Biochemist: The target is a DUF995 domain-containing protein from Hyphomicrobiales, possibly just one domain of it: MMMKNSVSPYFASRLGKNCAPIMAALVGAMLTSSNAMAEDLACGTPETGQERLSLRLPENVRPMTAVELHELYRDKSWKWCDGAAYMQDKGRVFKGWSGSGDRASWADGHWTVANSGKLCFEADWHVKSGPTGGTTCFLHMTDGQTIYQRKEPTGGWYVFKHSEAQDNDEISKLVPEDLASEKIKGIRNQ

The starting design is a 66-residue minibinder: NDDDDFGGLSAFRRHFINTPDERRAYRLLKAAGASDDDIFLFIVKYDYELPKLSDDEVLELFRRFR

Where do they meet?

Structural biologist: Mostly on target strands carrying Trp80, Phe121, Trp125, Thr132 and Thr136, and on loops containing Asp82, Val127, Ser129 and Glu152 to Gly155. The binder mainly presents its first and third helices. Every structure and binding outcome here is computed, not measured.

Biochemist: Would you expect the binder mutant p.Arg23Trp/p.Lys45Ser to destabilise the complex?

Structural biologist: Yes, it is likely destabilised. Binder Arg23, in the second helix, has no lasting target contact, while Lys45, in the third, lies against target Thr132. The mutant cannot be placed reliably, and we cannot apportion the loss between the substitutions.

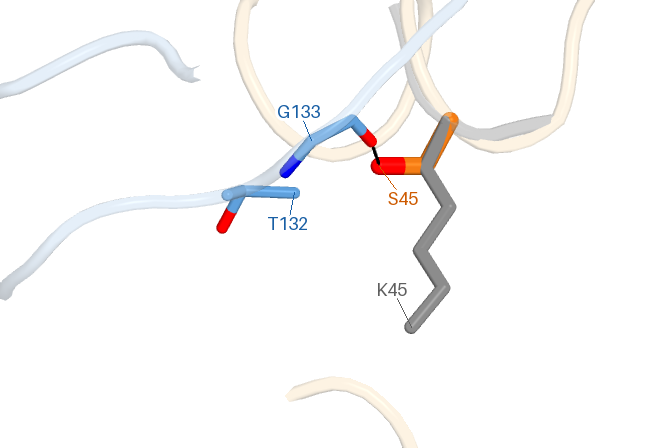
Binder p.Lys45Ser near target Thr132 and Gly133, with the old side chain gray, the new one orange and target residues blue. Here and below, any dashes link polar atoms that lie close in one sampled model; the text follows the consensus of the predictions, so the two can differ.

Biochemist: Describe how p.Lys45Ala binds compared with the running best, still the starting design.

Structural biologist: More weakly, by prediction. Alanine only grazes target Thr132 and Gly133, and binder Tyr48 loses its hydrogen bond to target Glu152. Lysine's long hydrocarbon stem probably supplies packing that a short side chain cannot.

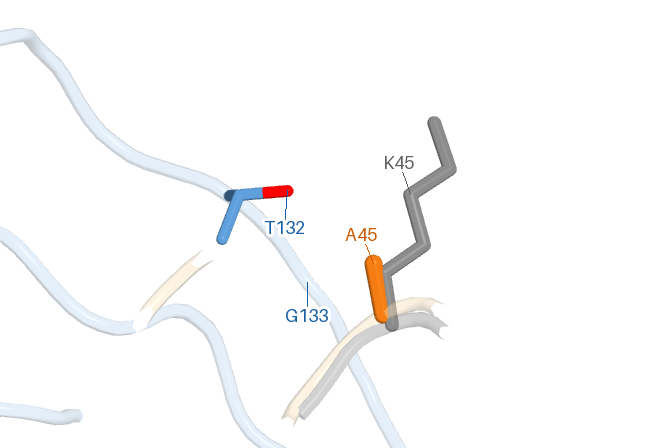
Binder p.Lys45Ala near target Thr132 and Gly133.

Biochemist: Does p.Pro51Phe bind more tightly or more loosely?

Structural biologist: Neither; predicted binding is about the same. Proline in the binder's third helix rests on target Thr154, and phenylalanine also reaches Pro153. This loop seems to accept the ring without rewarding it, so proline stays.

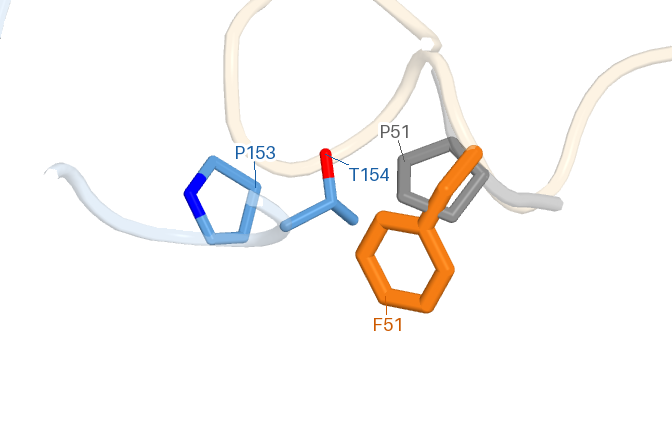
Binder p.Pro51Phe near target Pro153 and Thr154.

Biochemist: What does p.Arg66Lys do to recognition of the target?

Structural biologist: Predicted recognition is essentially unchanged. The binder's terminal arginine hydrogen-bonds to target Ser129, whereas lysine keeps the charge but finds no regular partner. That bond appears dispensable, though the substitution isn't kept.

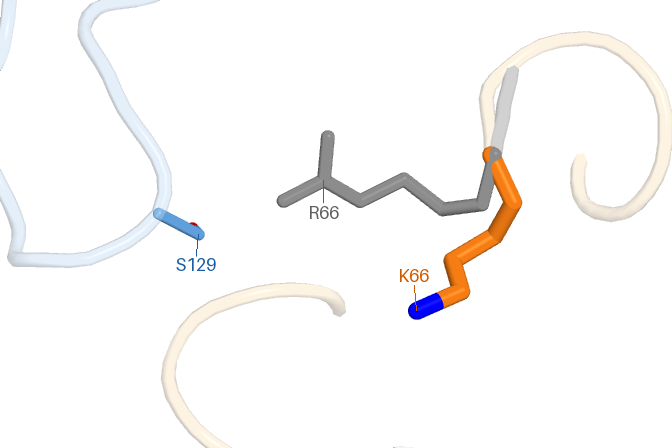
Binder p.Arg66Lys near target Ser129.

Biochemist: How should p.Phe40Lys rank against the running best?

Structural biologist: Far below it in predicted binding. Phe40, on the binder's third helix, sits against target Trp125, and with lysine no dependable arrangement emerges. A flexible, charged side chain is presumably a poor replacement for that ring-to-ring contact.

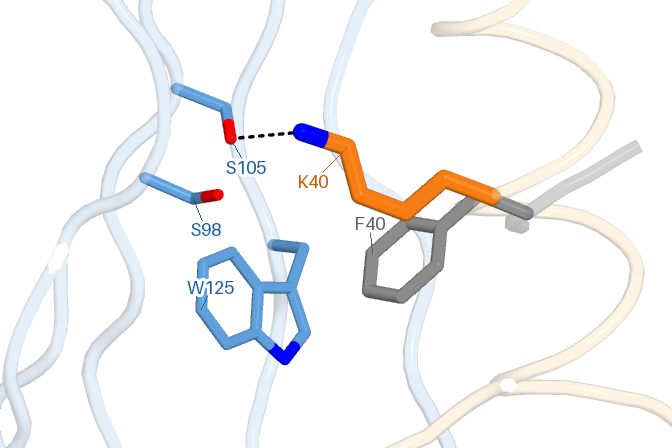
Binder p.Phe40Lys near target Ser98, Ser105 and Trp125.

Biochemist: Would p.Phe65Tyr destabilise the complex?

Structural biologist: No, stability likely stays about the same. Phenylalanine in the binder's fourth helix leans on target Thr132, while tyrosine hydrogen-bonds to it. One interaction apparently offsets the other, and the running best stands.

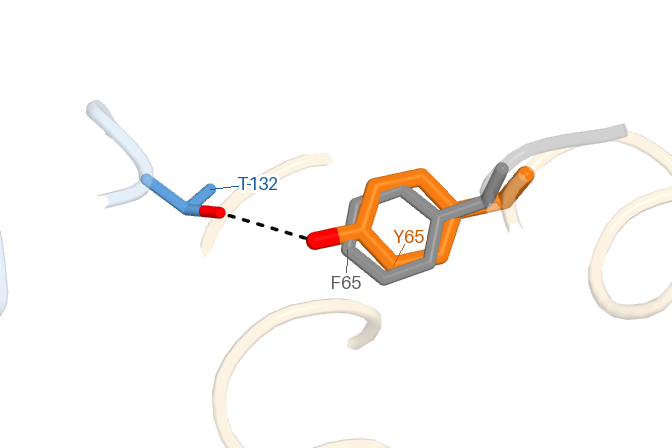
Binder p.Phe65Tyr near target Thr132.

Biochemist: Describe the binding of p.Phe40Leu.

Structural biologist: It is predicted to be weaker. Leucine loses phenylalanine's contact with target Trp125 and merely brushes Val127. Binder Lys45 and Tyr48 also lose their respective contact with target Thr132 and hydrogen bond to Glu152. Hydrophobicity alone seems insufficient without the ring's reach and flat face.

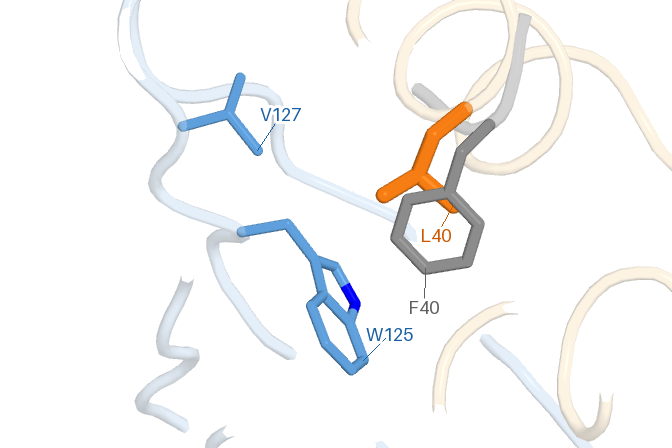
Binder p.Phe40Leu near target Trp125 and Val127.

Biochemist: Is p.Leu41Phe tighter or looser?

Structural biologist: Looser, in the prediction. Leucine on the binder's third helix nestles against target Val127 and Thr132. Phenylalanine keeps both and adds Trp125, but the hydrogen bond from binder Tyr48 to target Glu152 disappears. The extra bulk may disturb how the helix sits.

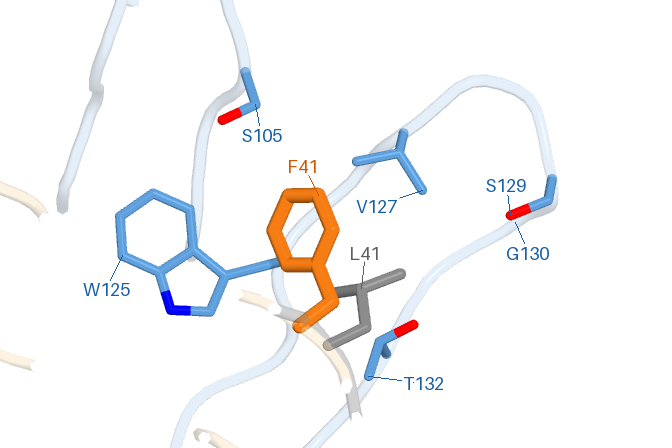
Binder p.Leu41Phe near target Trp125, Val127 and Thr132.

Biochemist: How does p.Phe40Tyr affect recognition?

Structural biologist: Predicted recognition suffers badly. The mutant has no trustworthy placement, so the fate of the contact with target Trp125 is unclear. Tyrosine adds only a hydroxyl, which suggests there is no room or hydrogen-bond partner for one.

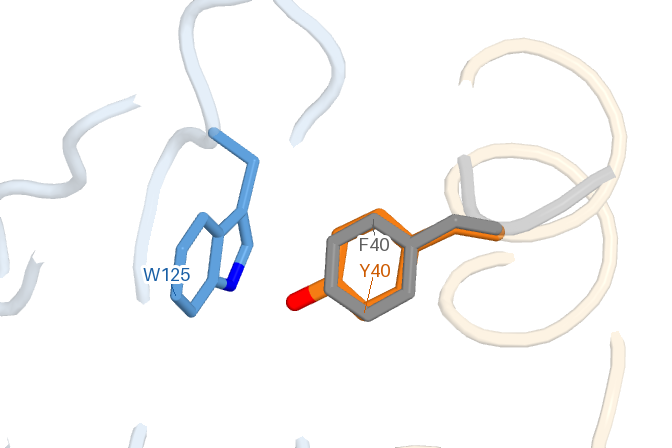
Binder p.Phe40Tyr near target Trp125, with the mutant laid onto the earlier design's pose.

Biochemist: Where does p.Phe16Ser rank?

Structural biologist: Far below the running best in predicted binding. Phe16, on the binder's first helix, covers target Phe121, Thr136 and Phe138. With serine, the binder's position becomes uncertain. A small polar group probably leaves this largely hydrophobic patch unfilled.

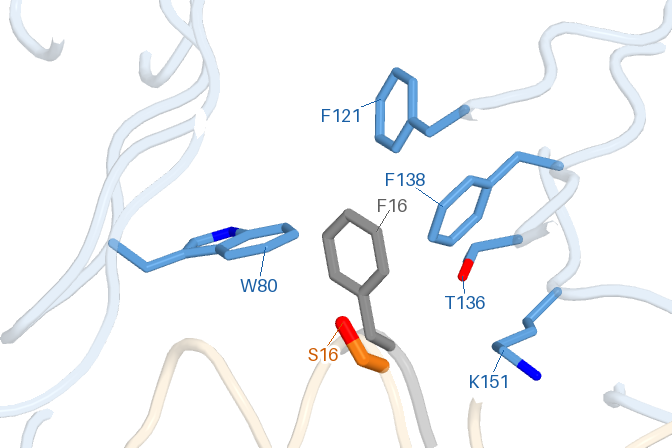
Binder p.Phe16Ser near target Phe121, Thr136 and Phe138.

Biochemist: Would you expect p.Val44Ile to destabilise the complex?

Structural biologist: No, it is likely stabilised. Valine on the binder's third helix lies over target Gly134; isoleucine contacts both Gly134 and Trp125, and the binder shifts. Glycine has no side chain, so the extra carbon plausibly fills spare room. This becomes the running best.

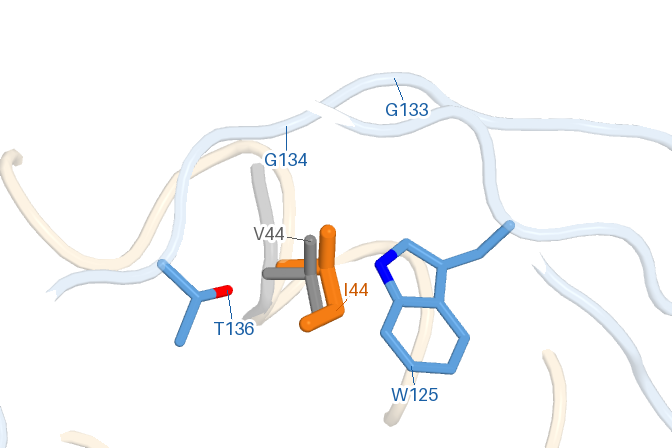
Binder p.Val44Ile near target Trp125 and Gly134.

Biochemist: Describe how p.Gly7Ser binds on that background.

Structural biologist: More tightly, by prediction, so it is carried forward too. Neither residue in this binder loop holds a stable target contact. The binder shifts again, with its Ala11 gaining contact with target Trp80 and its Phe16 losing it. Serine may restrict the loop, but the contacts don't establish a cause.

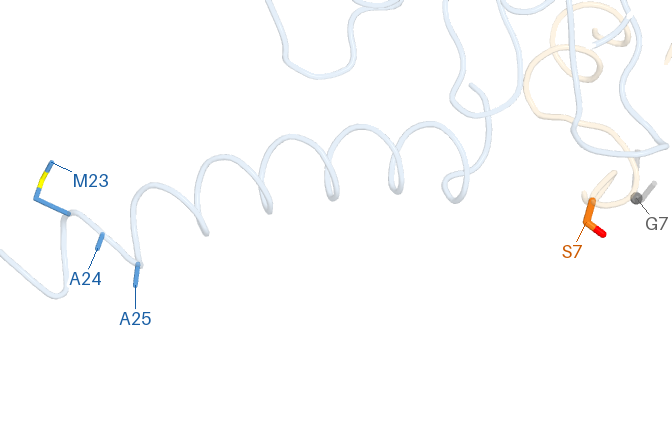
Binder p.Gly7Ser with target Met23, Ala24 and Ala25.

Biochemist: Does p.Phe40Gln tighten or loosen binding?

Structural biologist: It is predicted to loosen it greatly. Glutamine makes no persistent target contact, and binder Phe16 also leaves target Trp125, although binder Arg13 now meets it. As with the other replacements, the likely problem is losing a plain nonpolar ring beside that tryptophan.

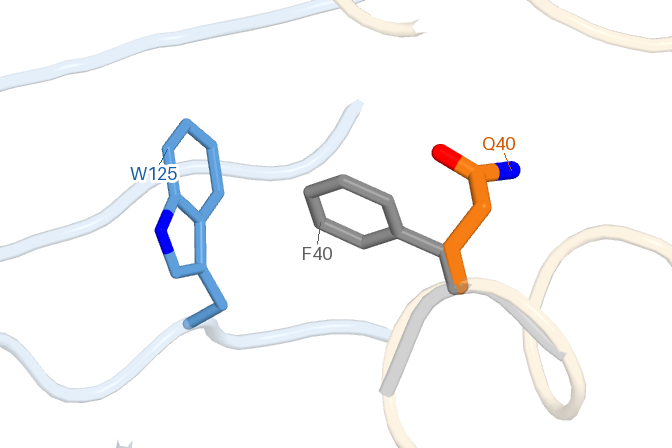
Binder p.Phe40Gln near target Trp125.

Biochemist: What is the effect of p.Ala11Gly/p.Phe12Trp on recognition?

Structural biologist: It suffers severely in the prediction. In the binder's first helix, glycine keeps alanine's backbone hydrogen bond to target Asp82 but loses Trp80. Tryptophan retains phenylalanine's contacts with target Trp80, Ser98 and Trp125, but loses Gly83, Ala84, Ala85 and its own backbone bond to Asp82. The larger ring may fit poorly, or glycine may loosen the helix; neither is isolated.

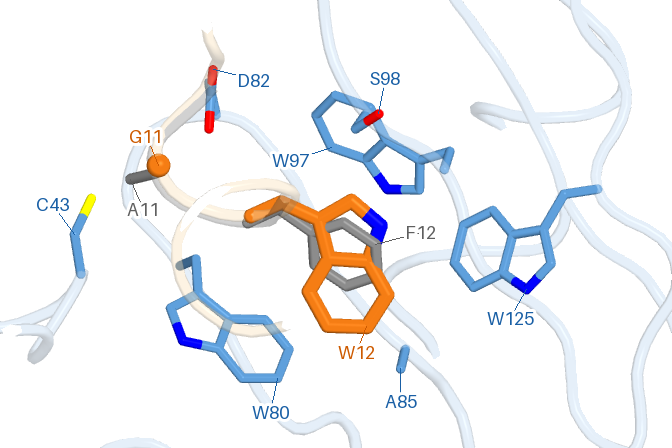
Binder p.Ala11Gly/p.Phe12Trp near target Trp80, Asp82, Ala85, Ser98 and Trp125.

Biochemist: How does p.Phe16Tyr rank?

Structural biologist: Far below the running best in predicted binding. Binder Phe16 now touches target Phe121, Trp125 and Thr136, and tyrosine keeps only Thr136. Binder Tyr48 also leaves target Glu152, and new contacts elsewhere don't compensate. Together with serine, this suggests the patch needs a ring without a polar tip.

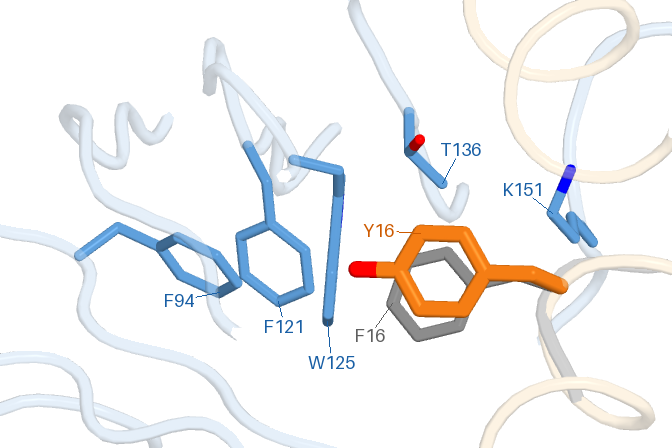
Binder p.Phe16Tyr near target Phe121, Trp125 and Thr136.

Biochemist: Would p.Arg14Ala/p.Asp47Ser destabilise the complex?

Structural biologist: No, it is likely stabilised, and both substitutions join the running best. In the binder's first helix, Arg14 only skims target Glu47, and alanine has no regular contact. In the third, serine trades aspartate's salt bridge with target Lys151 for light contact with Lys151, Glu152 and Pro153. Removing a negative charge near Glu152 might help, but the contacts don't explain the gain, and neither substitution can be credited alone.

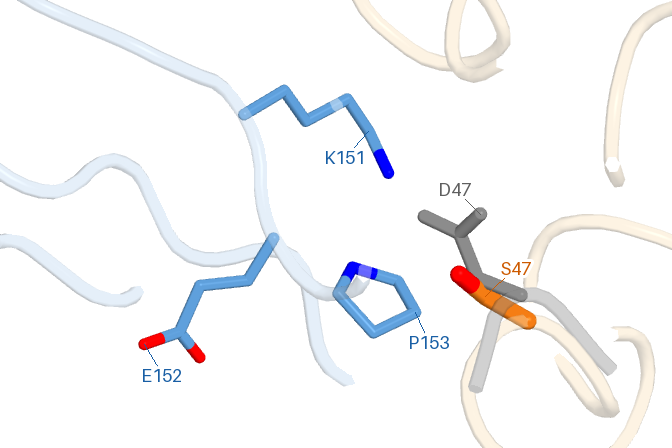
Binder p.Asp47Ser near target Lys151, Glu152 and Pro153.

Biochemist: Describe how p.Ile44Glu binds.

Structural biologist: Much more weakly, by prediction. Glutamate hydrogen-bonds to target Thr136 but abandons isoleucine's contacts with Trp125 and Gly134. Binder Phe16 and Leu41 lose Trp125 too. A charge probably disrupts the hydrophobic cluster that valine and isoleucine both suit.

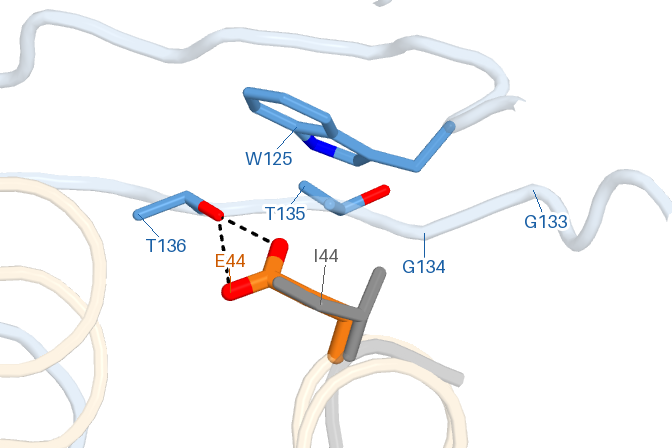
Binder p.Ile44Glu near target Trp125, Gly134 and Thr136.

Biochemist: Is p.Phe6Ile tighter or looser?

Structural biologist: Neither; predicted binding is about level. Phenylalanine in this binder loop has no settled target contact. Isoleucine just grazes target Pro46, while binder Ser10 loses contact with target Asp82. The position seems peripheral, and phenylalanine stays.

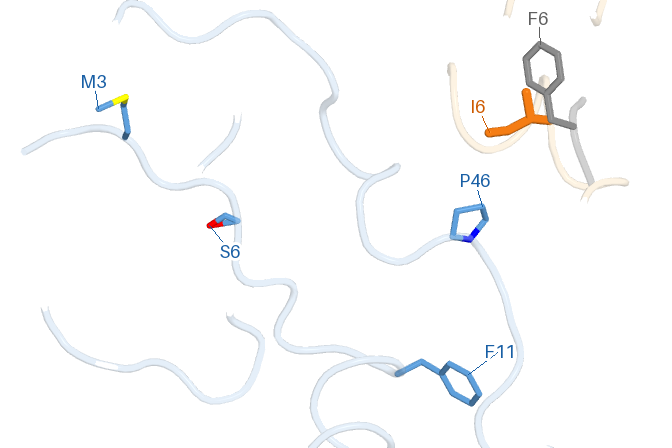
Binder p.Phe6Ile with target Met3, Ser6, Phe11 and Pro46.

Biochemist: Which design is best overall?

Structural biologist: The one with p.Gly7Ser/p.Arg14Ala/p.Val44Ile/p.Asp47Ser, which has a confidently modelled interface and far better predicted binding than the start: NDDDDFSGLSAFRAHFINTPDERRAYRLLKAAGASDDDIFLFIIKYSYELPKLSDDEVLELFRRFR

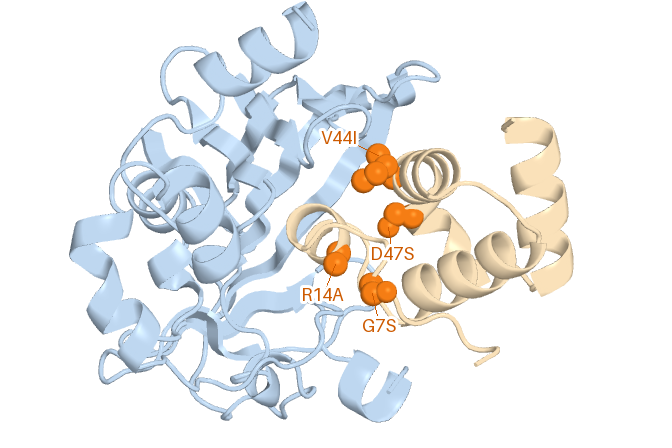
The final complex, with the target pale blue, the binder pale orange and side chains that differ from the start as orange spheres.

Biochemist: What does this target want from a binder?

Structural biologist: The predictions favor a closely fitted hydrophobic cluster around target Trp125. That means phenylalanine at binder positions 16 and 40, leucine at 41 and isoleucine at 44, alongside Phe12, which also reaches target Trp80. Around it, the best design keeps backbone hydrogen bonds to target Asp82, the long Lys45 against target Thr132, and Tyr48 bonded to target Glu152.

They also favor binder Ser7 and the pairing of Ala14 with Ser47, for less clear reasons, while positions 6, 51, 65 and 66 tolerate the changes tried. They argue against shortening 40 or 45, enlarging 41, combining Gly11 with Trp12, and above all putting polar or charged groups at 16, 40 or 44, even a single hydroxyl on either ring.